Target: Biogenesis AIM24 protein from Streptomycetaceae, possibly one domain of it: MIEELGDRWLIRLRGNPVLAVRRTEAALSVTFADEVVLTIAGPALLTEGPATAPGAAAVTGDGWGRLVGSTVLSAVAFKSGALRLVFSTGHHLNVGGAEPGTEASLQKPGVFCWSCRPGGSAMEILGAGD

Starting binder, a nanobody numbered sequentially along the chain: QVQLVESGGGLVQAGGSLRLSCAASGRTSSIPSSGWFRQAPGKEREFVAVVVILFDRTDYAHSVKGRFTISRDNAKNTVYLQMNSLKPEDTAVYYCAVKAFGDDGPLKYYWGQGTQVTVSS

Predicted starting complex, target first:
């Protein structure tokens, strides 16, 4: 499930579908199959294509709902504290960093929990997650 | 890349007000948060205020809560810091900062040149 590299963790979520996107005043959650949940209470940017591409623009408002029914193509947690997900729609989601106003987590209960908050990010591996 | 230009600093008496502006140019559509930091002579740069754009949520250093207000104007790519009830201890160079995603994912800070705020007693 989790492969550790020098500067990042690779998270094996390829093919996992997005089931829901829910937003409150303080947080946004993306629910995937297999009880995987991403919770965002800090900076995040959803773009069509890579965030650094020429002409990249943030998806706003109801555009986040377009992820429902898509699947994950890749998921990477950088040891610097950012998380990137790429979806079958071509959307890229970049989450975060470790500074004031940053909180986020990606977890599969009993298997792994990645979290980011002021002071740093952590990957906890709780089971094999095969 | 993002370029930031601060303005609005100056000399003001204690109890007065100033409004700082930070105009952003370049790759501005990819900025998830904008903020203000300050540095007094002989001290480290410290956090003042941030706005997280996804939630339009603000946060402040304890020392400025209730006196300072961060806001933004999307049409002008500009972030403001309204500073009221200024104290001599607010004297510092004020820096605008934005955090943007880099080419390979990690967030990077971009900083303005700074604008001096001096509060006389």
């Amino acid at each position: 499930m989790i492969e550790e590299l020098g500067d990042r963790w690779l998270i094996r979520l390829r093919g996992n579908p997005v089931l829901a996107v829910r937003r409150t005043e303080a947080a946004l959650s993306v629910t995937f199959a297999d009880e995987v949940v991403l919770t965002i209470a800090g900076p995040a940017l959803l773009t069509e294509g890579p965030a650094t591409a020429p002409g990249a623009a943030a998806v706003t408002g109801d555009g986040w709902g377009r992820l429902v029914g898509s699947t994950v193509l890749s998921a990477v947690a950088f040891k610097s504290g950012a998380l990137r997900l790429v979806f079958s729609t071509g959307h890229h989601l970049n989450v975060g960093g470790a500074e004031p106003g940053t909180e986020a987590s990606l977890q599969k209960p009993g298997v792994f929990c990645w979290s980011c908050r002021p002071g740093g990010s952590a990957m906890e591996i709780l089971g094999a997650g095969d | 890349q993002v370029q930031l230009v601060e303005s609005g600093g100056g000399l003001v008496q204690a109890g007065g007000s100033l409004r700082l502006s930070c105009a952003a140019s370049g790759r501005t559509s990819s900025i998830p948060s904008s903020g203000w930091f300050r540095q007094a002579p002989g001290k480290e740069r410290e956090f003042v205020a941030v706005v997280v754009i996804l939630f339009d949520r603000t946060d402040y250093a304890h020392s400025v809560k209730g006196r300072f207000t961060i806001s933004r104007d999307n049409a002008k790519n500009t972030v403001y810091l309204q500073m009221n009830s200024l104290k001599p201890e607010d004297t510092a160079v004020y820096y605008c900062a934005v955090k943007a995603f880099g080419d390979d994912g990690p967030l990077k800070y971009y900083w303005g040149q700074g604008t001096q705020v001096t509060v006389s007693s």

Every structure and every verdict on binding described here was computed; none was measured in an experiment.

### Trial 1: K99R

The first working design was the starting nanobody itself. The replacement fell in CDR3, where the binder's Lys99 lay against the target's Glu99 and formed a salt bridge with it. Arginine took its place.

The variant was predicted to be neutral, so the working design kept Lys99. Arg99 held the same salt bridge, and the binder's Ser33 gained a hydrogen bond to Glu99. Both side chains are positively charged, which probably explains why the exchange mattered so little.

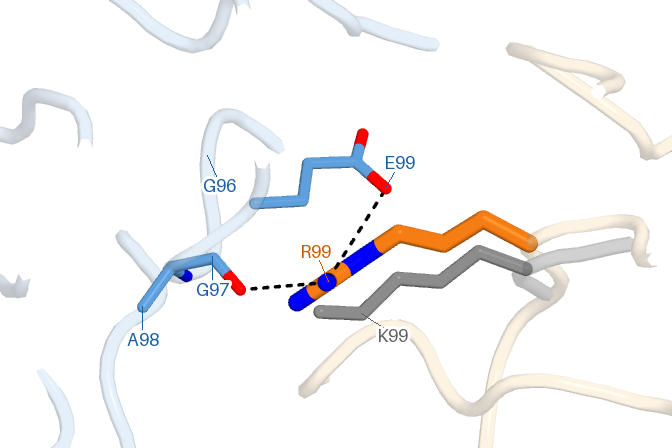
K99R in close-up, with the old side chain in gray, the new one in orange and the target's Gly96, Gly97, Ala98 and Glu99 in blue. Only one of the repeated predictions is pictured each time, with dashes for its possible hydrogen bonds; a bond that most other predictions lack is treated as absent in the text.

### Trial 2: D59Y

Asp59 sits in CDR2. In the working design it made no steady contact with the target. The variant carried tyrosine there.

This replacement was predicted to be beneficial, and it was carried forward. Tyr59 lay against the target's Pro100 and Gly101. Nearby, the binder's Val52 also reached Gly101 and its Leu107 reached Ala82, while Arg57 gave up a hydrogen bond to the backbone of Gly101. The likely reason is size: a broad aromatic ring can cover a proline and a glycine that the short, charged aspartate left exposed.

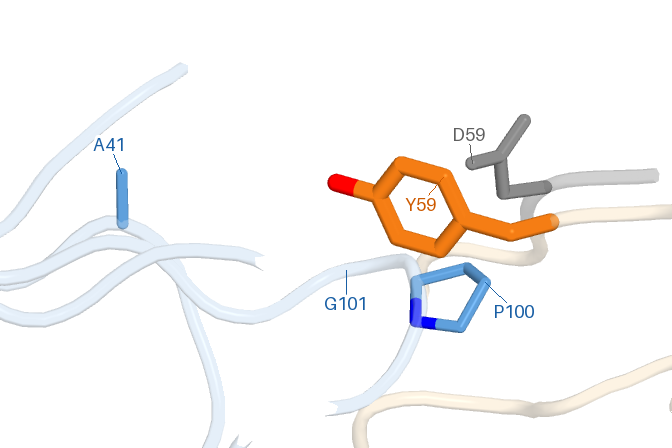
D59Y in close-up, with the target's Ala41, Pro100 and Gly101.

### Trial 3: P106G

Pro106, in CDR3, had only a glancing contact with the target's Ser80. Glycine replaced it, removing the proline ring.

The prediction was again beneficial, and Gly106 joined the working design. The contacts do not explain why. Gly106 met Ser80 just as lightly as proline had, and two contacts elsewhere disappeared: the binder's Arg27 with Thr52, and its Leu107 with Ala82.

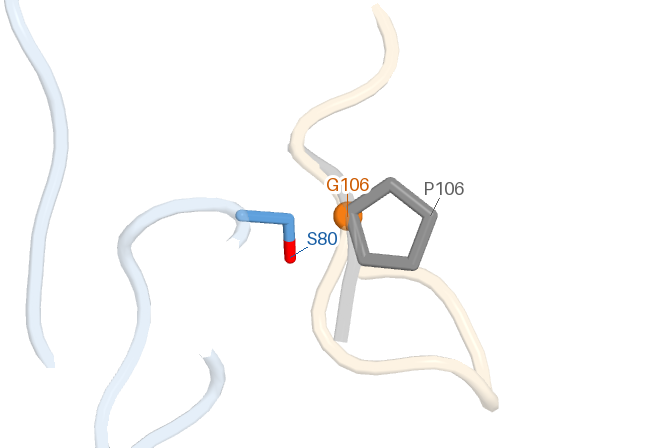
P106G in close-up, with the target's Ser80.

### Trial 4: L54W

Leu54 belongs to CDR2. Its side chain rested against the target's Trp64, and its backbone formed a hydrogen bond to Arg23. The variant put tryptophan, a much larger side chain, at this position.

It was predicted to be strongly deleterious, and the working design kept Leu54. Trp54 lost both original contacts. It lay instead against the target's Leu28, Ile40 and Ala44, with a side-chain hydrogen bond to the backbone of Gly42. The binder's Phe55 also lost Ala26 and Ala27, and its Ser29 lost a backbone hydrogen bond with Ala58. Tryptophan was probably too bulky for the space that leucine had filled.

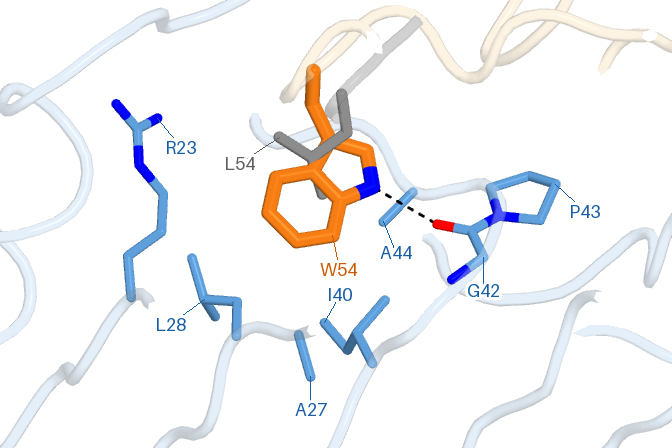
L54W in close-up, with the target's Arg23, Ala27, Leu28, Ile40, Gly42, Pro43 and Ala44.

### Trial 5: S30H and F101Y

Two replacements were made together. In CDR1, Ser30, which touched the target's Leu45, became histidine. In CDR3, Phe101, which was in contact with Leu45, Ala82, Asn94, Val95 and Gly96, became tyrosine.

Together they were predicted to be neutral, and neither was kept. Tyr101 retained all of phenylalanine's contacts, added Ala44, and made side-chain hydrogen bonds to the backbones of Pro43 and Gly96. His30 met Leu45 and Ala51 only lightly, and the binder's Ser29 lost its contacts with Ala57 and Ala58. Tyrosine's aromatic ring probably stood in well for phenylalanine's, but the pair cannot show what either change did alone.

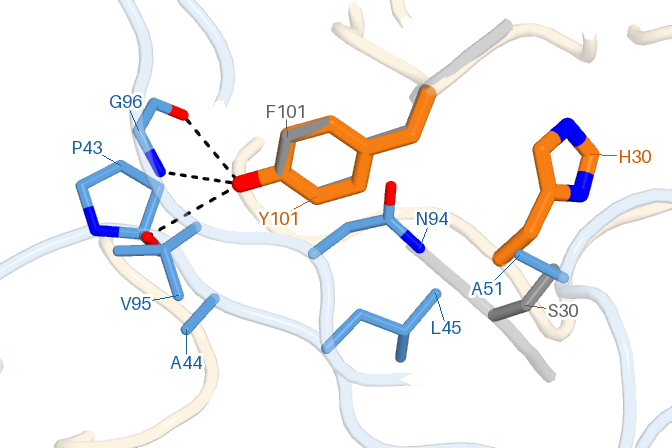
S30H and F101Y in close-up, with the target's Pro43, Ala44, Leu45, Ala51, Asn94, Val95 and Gly96.

### Trial 6: K99R and G102R

K99R returned, now joined by a second CDR3 replacement, G102R. Lys99 touched the target's Pro43 and Glu99, kept its salt bridge with Glu99, and had a side-chain hydrogen bond to the backbone of Gly96. Gly102 offered a backbone hydrogen bond to Arg84.

The pair was predicted to be beneficial, and both arginines entered the working design. Arg99 kept the salt bridge and the bond to Gly96 but lost Pro43; Arg102 kept its backbone bond to Arg84. Farther along the loop, the binder's Asp104 and Gly105 gained backbone hydrogen bonds to Ser80 and Ala82. Since K99R alone had been neutral in an earlier design, G102R may have mattered more, but it was never tested by itself.

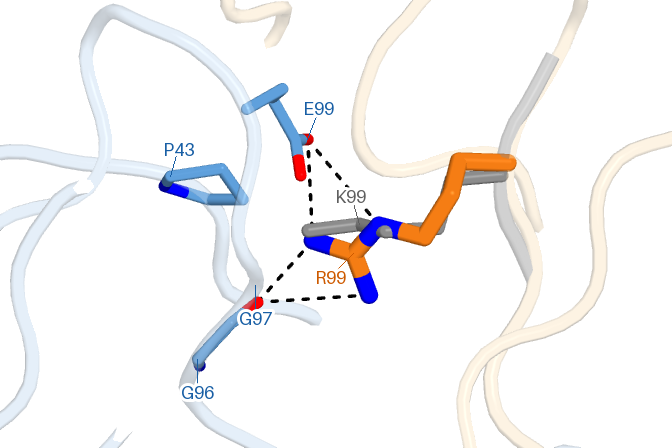
K99R in close-up, with the target's Pro43, Gly96, Gly97 and Glu99.

### Trial 7: Y59D

This variant returned position 59 to aspartate. In the working design, Tyr59 lay against the target's Pro100 and Gly101.

The replacement was predicted to be deleterious, and Tyr59 stayed. Asp59 touched only Pro100. The binder's Arg57 regained its hydrogen bond to the backbone of Gly101 and Ser33 moved against Glu99, but Ser29 and Ser30 lost contacts with the target's stretch from Ala56 to Ala58. Together with the earlier D59Y result, this suggests that the larger aromatic side chain suits the position better than a small charged one.

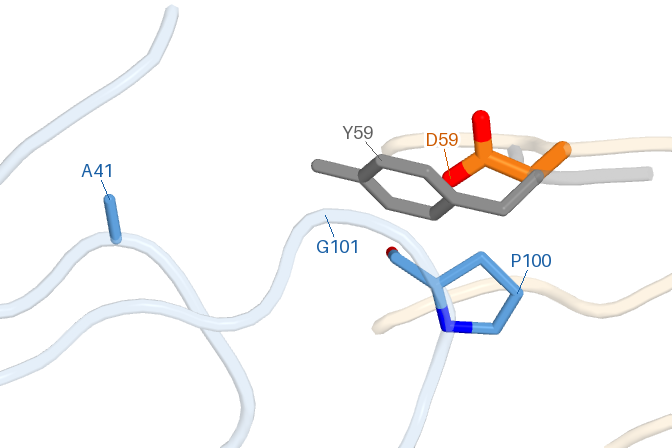
Y59D in close-up, with the target's Ala41, Pro100 and Gly101.

### Trial 8: L107Y

Leu107, near the end of CDR3, rested against the target's Gly97. Tyrosine replaced it, bringing an aromatic ring and a polar hydroxyl.

The prediction was strongly deleterious, so leucine remained. Tyr107 touched Gly97 just as leucine had, so the local contacts do not account for so large an effect. The visible losses were elsewhere: the binder's Arg27 and Arg57 gave up hydrogen bonds to the backbones of Thr52 and Ala26, and its Phe55 lost Gly42.

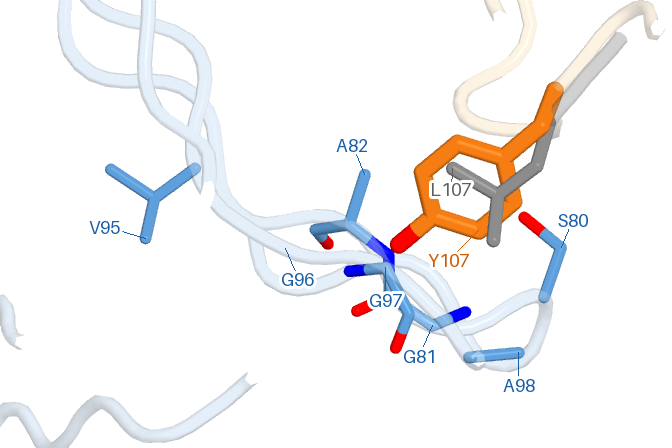
L107Y in close-up, with the target's Ser80, Gly81, Ala82, Val95, Gly96, Gly97 and Ala98.

### Trial 9: V50D and D104Y

Val50, in CDR2, made slight contact with the target's Glu99 and Pro100. Asp104, in CDR3, gave a backbone hydrogen bond to Ser80. The variant changed them to aspartate and tyrosine.

The two together were predicted to be strongly deleterious, and the working design was left as it was. Asp50 kept only a slight contact with Pro100. Tyr104 brushed Arg8, Phe78 and Arg84, but the bond to Ser80 was gone, and the binder's Tyr59 no longer met Pro100. Placing a negative charge near the target's Glu99 may have contributed, though the two replacements cannot be separated.

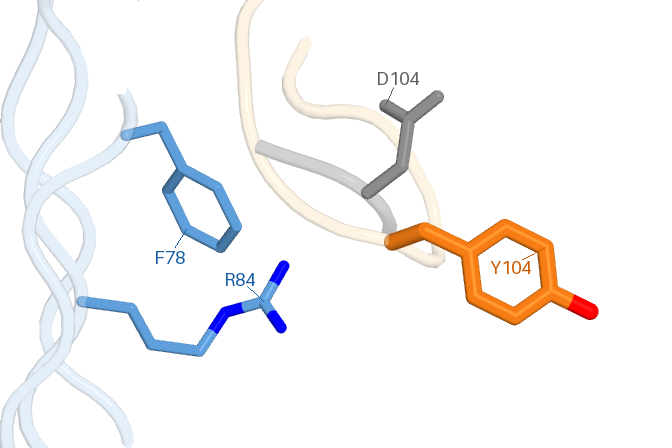
D104Y in close-up, with the target's Phe78 and Arg84.

### Trial 10: F55V and G105S

Phe55, in CDR2, lay across the target's Ala26, Ala27, Leu28, Ile40, Ala41 and Gly42. Gly105, in CDR3, made backbone hydrogen bonds to Ser80 and Ala82. Valine and serine took their places.

The double variant was predicted to be strongly deleterious and was set aside. Its modelled placement was too uncertain for any new contacts to be read. Valine is much smaller than phenylalanine and probably could not cover the same surface, but the share owed to G105S is unknown.

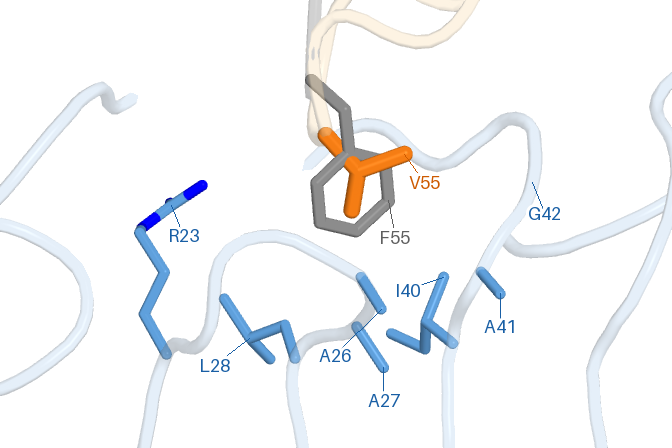
F55V in close-up, with the target's Arg23, Ala26, Ala27, Leu28, Ile40, Ala41 and Gly42.

### Trial 11: F101D

Phe101 was in contact with the target's Ala44, Leu45, Ala82, Asn94, Val95 and Gly96. Here aspartate replaced it.

A strongly deleterious effect was predicted, and Phe101 was retained. Again the model gave no placement reliable enough to describe new contacts. The probable reason is polarity: a small, negatively charged side chain is poorly suited to a surface made largely of nonpolar residues.

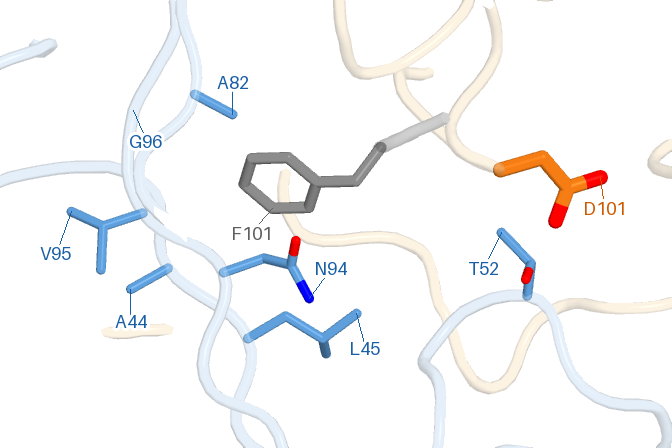
F101D in close-up, laid onto the earlier design's pose, with the target's Ala44, Leu45, Thr52, Ala82, Asn94, Val95 and Gly96.

### Trial 12: F101M

The same phenylalanine was next replaced by methionine, which is nonpolar and flexible but has no ring.

This variant was predicted to be deleterious, though less severely than the aspartate variant, and it was not kept. Met101 touched Pro43, Ala44, Leu45 and Asn94 but lost Ala82, Val95 and Gly96. The binder's Arg27 and Asp103 gained contacts with the target, while Ser29 and Ser30 lost theirs with Ala56, Ala57 and Ala58. Methionine's nonpolar character probably helped only in part, because it lacks the broad face of an aromatic ring.

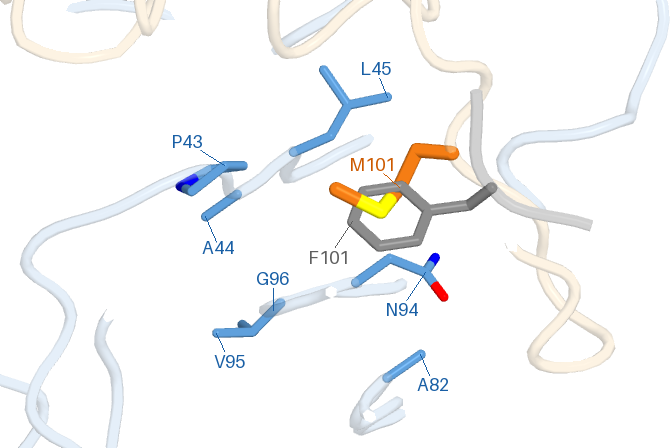
F101M in close-up, with the target's Pro43, Ala44, Leu45, Ala82, Asn94, Val95 and Gly96.

### Trial 13: L54N

Position 54 came up again. Leu54 still rested against the target's Trp64 and held its backbone hydrogen bond to Arg23. Asparagine, of similar size but polar, replaced it.

The replacement was predicted to be strongly deleterious, and leucine stayed. Asn54 kept the backbone bond to Arg23 and added a side-chain hydrogen bond to the backbone of Ala44, but contact with Trp64 was lost. A polar side chain was probably a poor substitute for leucine beside that large aromatic residue.

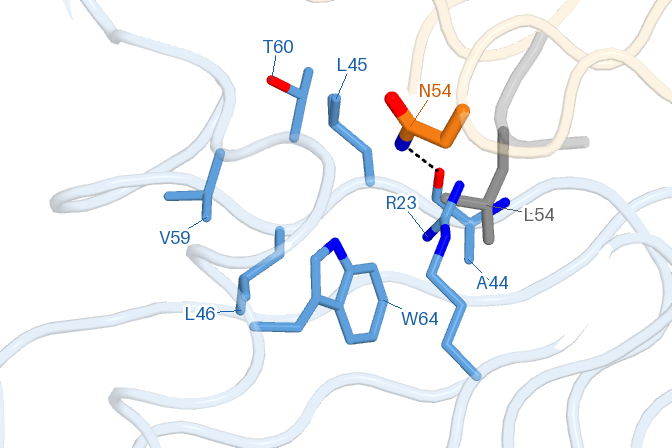
L54N in close-up, with the target's Arg23, Ala44, Leu45, Leu46, Val59, Thr60 and Trp64.

### Trial 14: F55W

Phe55 still covered the target's surface from Ala26 to Leu28 and from Ile40 to Gly42. Tryptophan, a larger aromatic residue, was placed there.

It was predicted to be strongly deleterious, so Phe55 remained. Trp55 kept most of the contacts, added Arg23, and formed side-chain hydrogen bonds to the backbones of Ala41 and Gly42. It lost Ile40, however, and the binder's Arg57 lost its contacts with Ala26. Tryptophan's extra bulk may have disturbed a close fit, since its new hydrogen bonds brought no predicted gain.

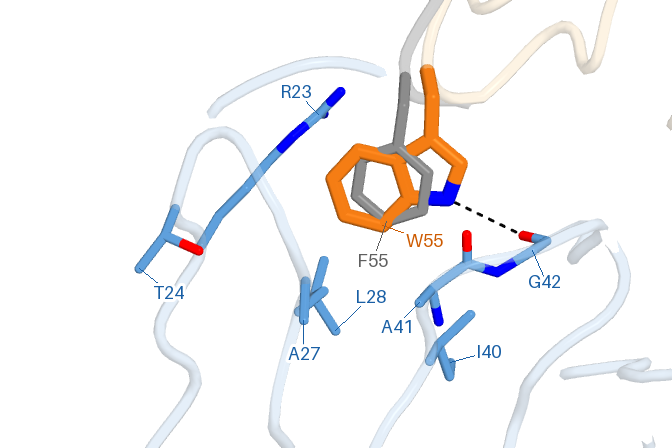
F55W in close-up, with the target's Arg23, Thr24, Ala27, Leu28, Ile40, Ala41 and Gly42.

### Trial 15: D103R and L107F

Two CDR3 replacements were combined. Asp103 touched the target's Thr52, with a side-chain hydrogen bond to it, and made a backbone hydrogen bond to Arg84. Leu107 rested against Gly97. They became arginine and phenylalanine.

The pair was predicted to be beneficial and was carried forward. Arg103 kept the backbone bond to Arg84 but lost Thr52. Phe107 reached Gly81, Ala82, Gly96 and Gly97, and the binder's Ser33 came to rest against Glu99. Phenylalanine's broad nonpolar ring probably helped by covering more of the surface, but neither replacement was tested alone.

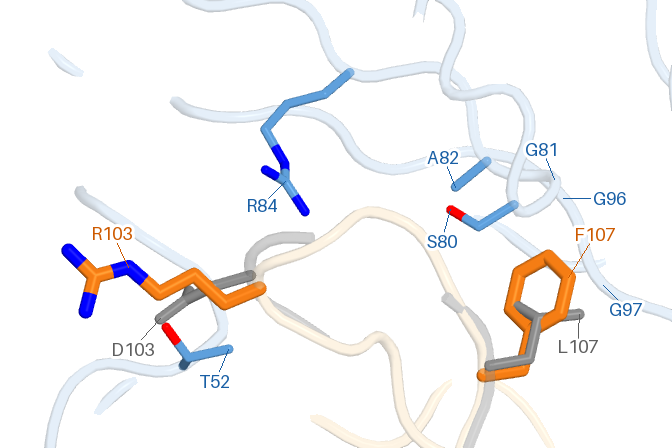
D103R and L107F in close-up, with the target's Thr52, Ser80, Gly81, Ala82, Arg84, Gly96 and Gly97.

### The final design

The last working design was the best of the series. It carried D59Y, K99R, G102R, D103R, P106G and L107F, which together were predicted to be strongly beneficial relative to the start.

Final binder: QVQLVESGGGLVQAGGSLRLSCAASGRTSSIPSSGWFRQAPGKEREFVAVVVILFDRTYYAHSVKGRFTISRDNAKNTVYLQMNSLKPEDTAVYYCAVRAFRRDGGFKYYWGQGTQVTVSS

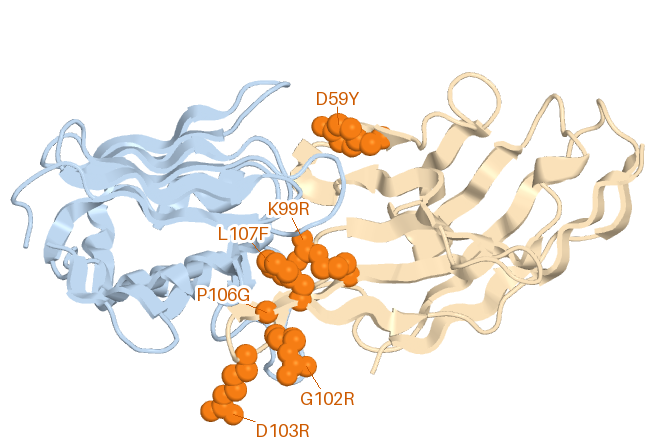
The whole final complex, with the target in pale blue, the binder in pale orange and the side chains that differ from the start as orange spheres.

### What this target wants from a binder

The predictions favor a mostly nonpolar interface of well-fitted side chains. At position 101, they favor a large aromatic residue against the target's Ala44, Leu45, Ala82 and Val95. Phenylalanine served best, tyrosine was tolerated alongside S30H, methionine was weaker and aspartate much worse.

In CDR2, leucine at 54 suits Trp64, and phenylalanine at 55 suits the surface between Ala26 and Gly42. Tryptophan was strongly disfavored at both, as was asparagine at 54. Valine at 55 also fared badly, though only alongside G105S. Tyrosine is favored over aspartate at 59, beside Pro100 and Gly101, and both directions of that exchange agreed.

Position 99 calls for a positive charge facing the target's Glu99; lysine and arginine performed alike when compared directly. At 107, phenylalanine did well together with D103R, whereas tyrosine alone did badly in an earlier design, so an aromatic ring is not enough by itself. Glycine is favored over proline at 106, for reasons the contacts do not show.

The arginines at 102 and 103 came with other replacements, so their own value remains uncertain. The predictions also advise against combining aspartate at 50 with tyrosine at 104, though which one does the harm is unresolved. Above all, they favor keeping side chains that already fit: added bulk or new hydrogen bonds did not make up for lost nonpolar contact at 54 or 55.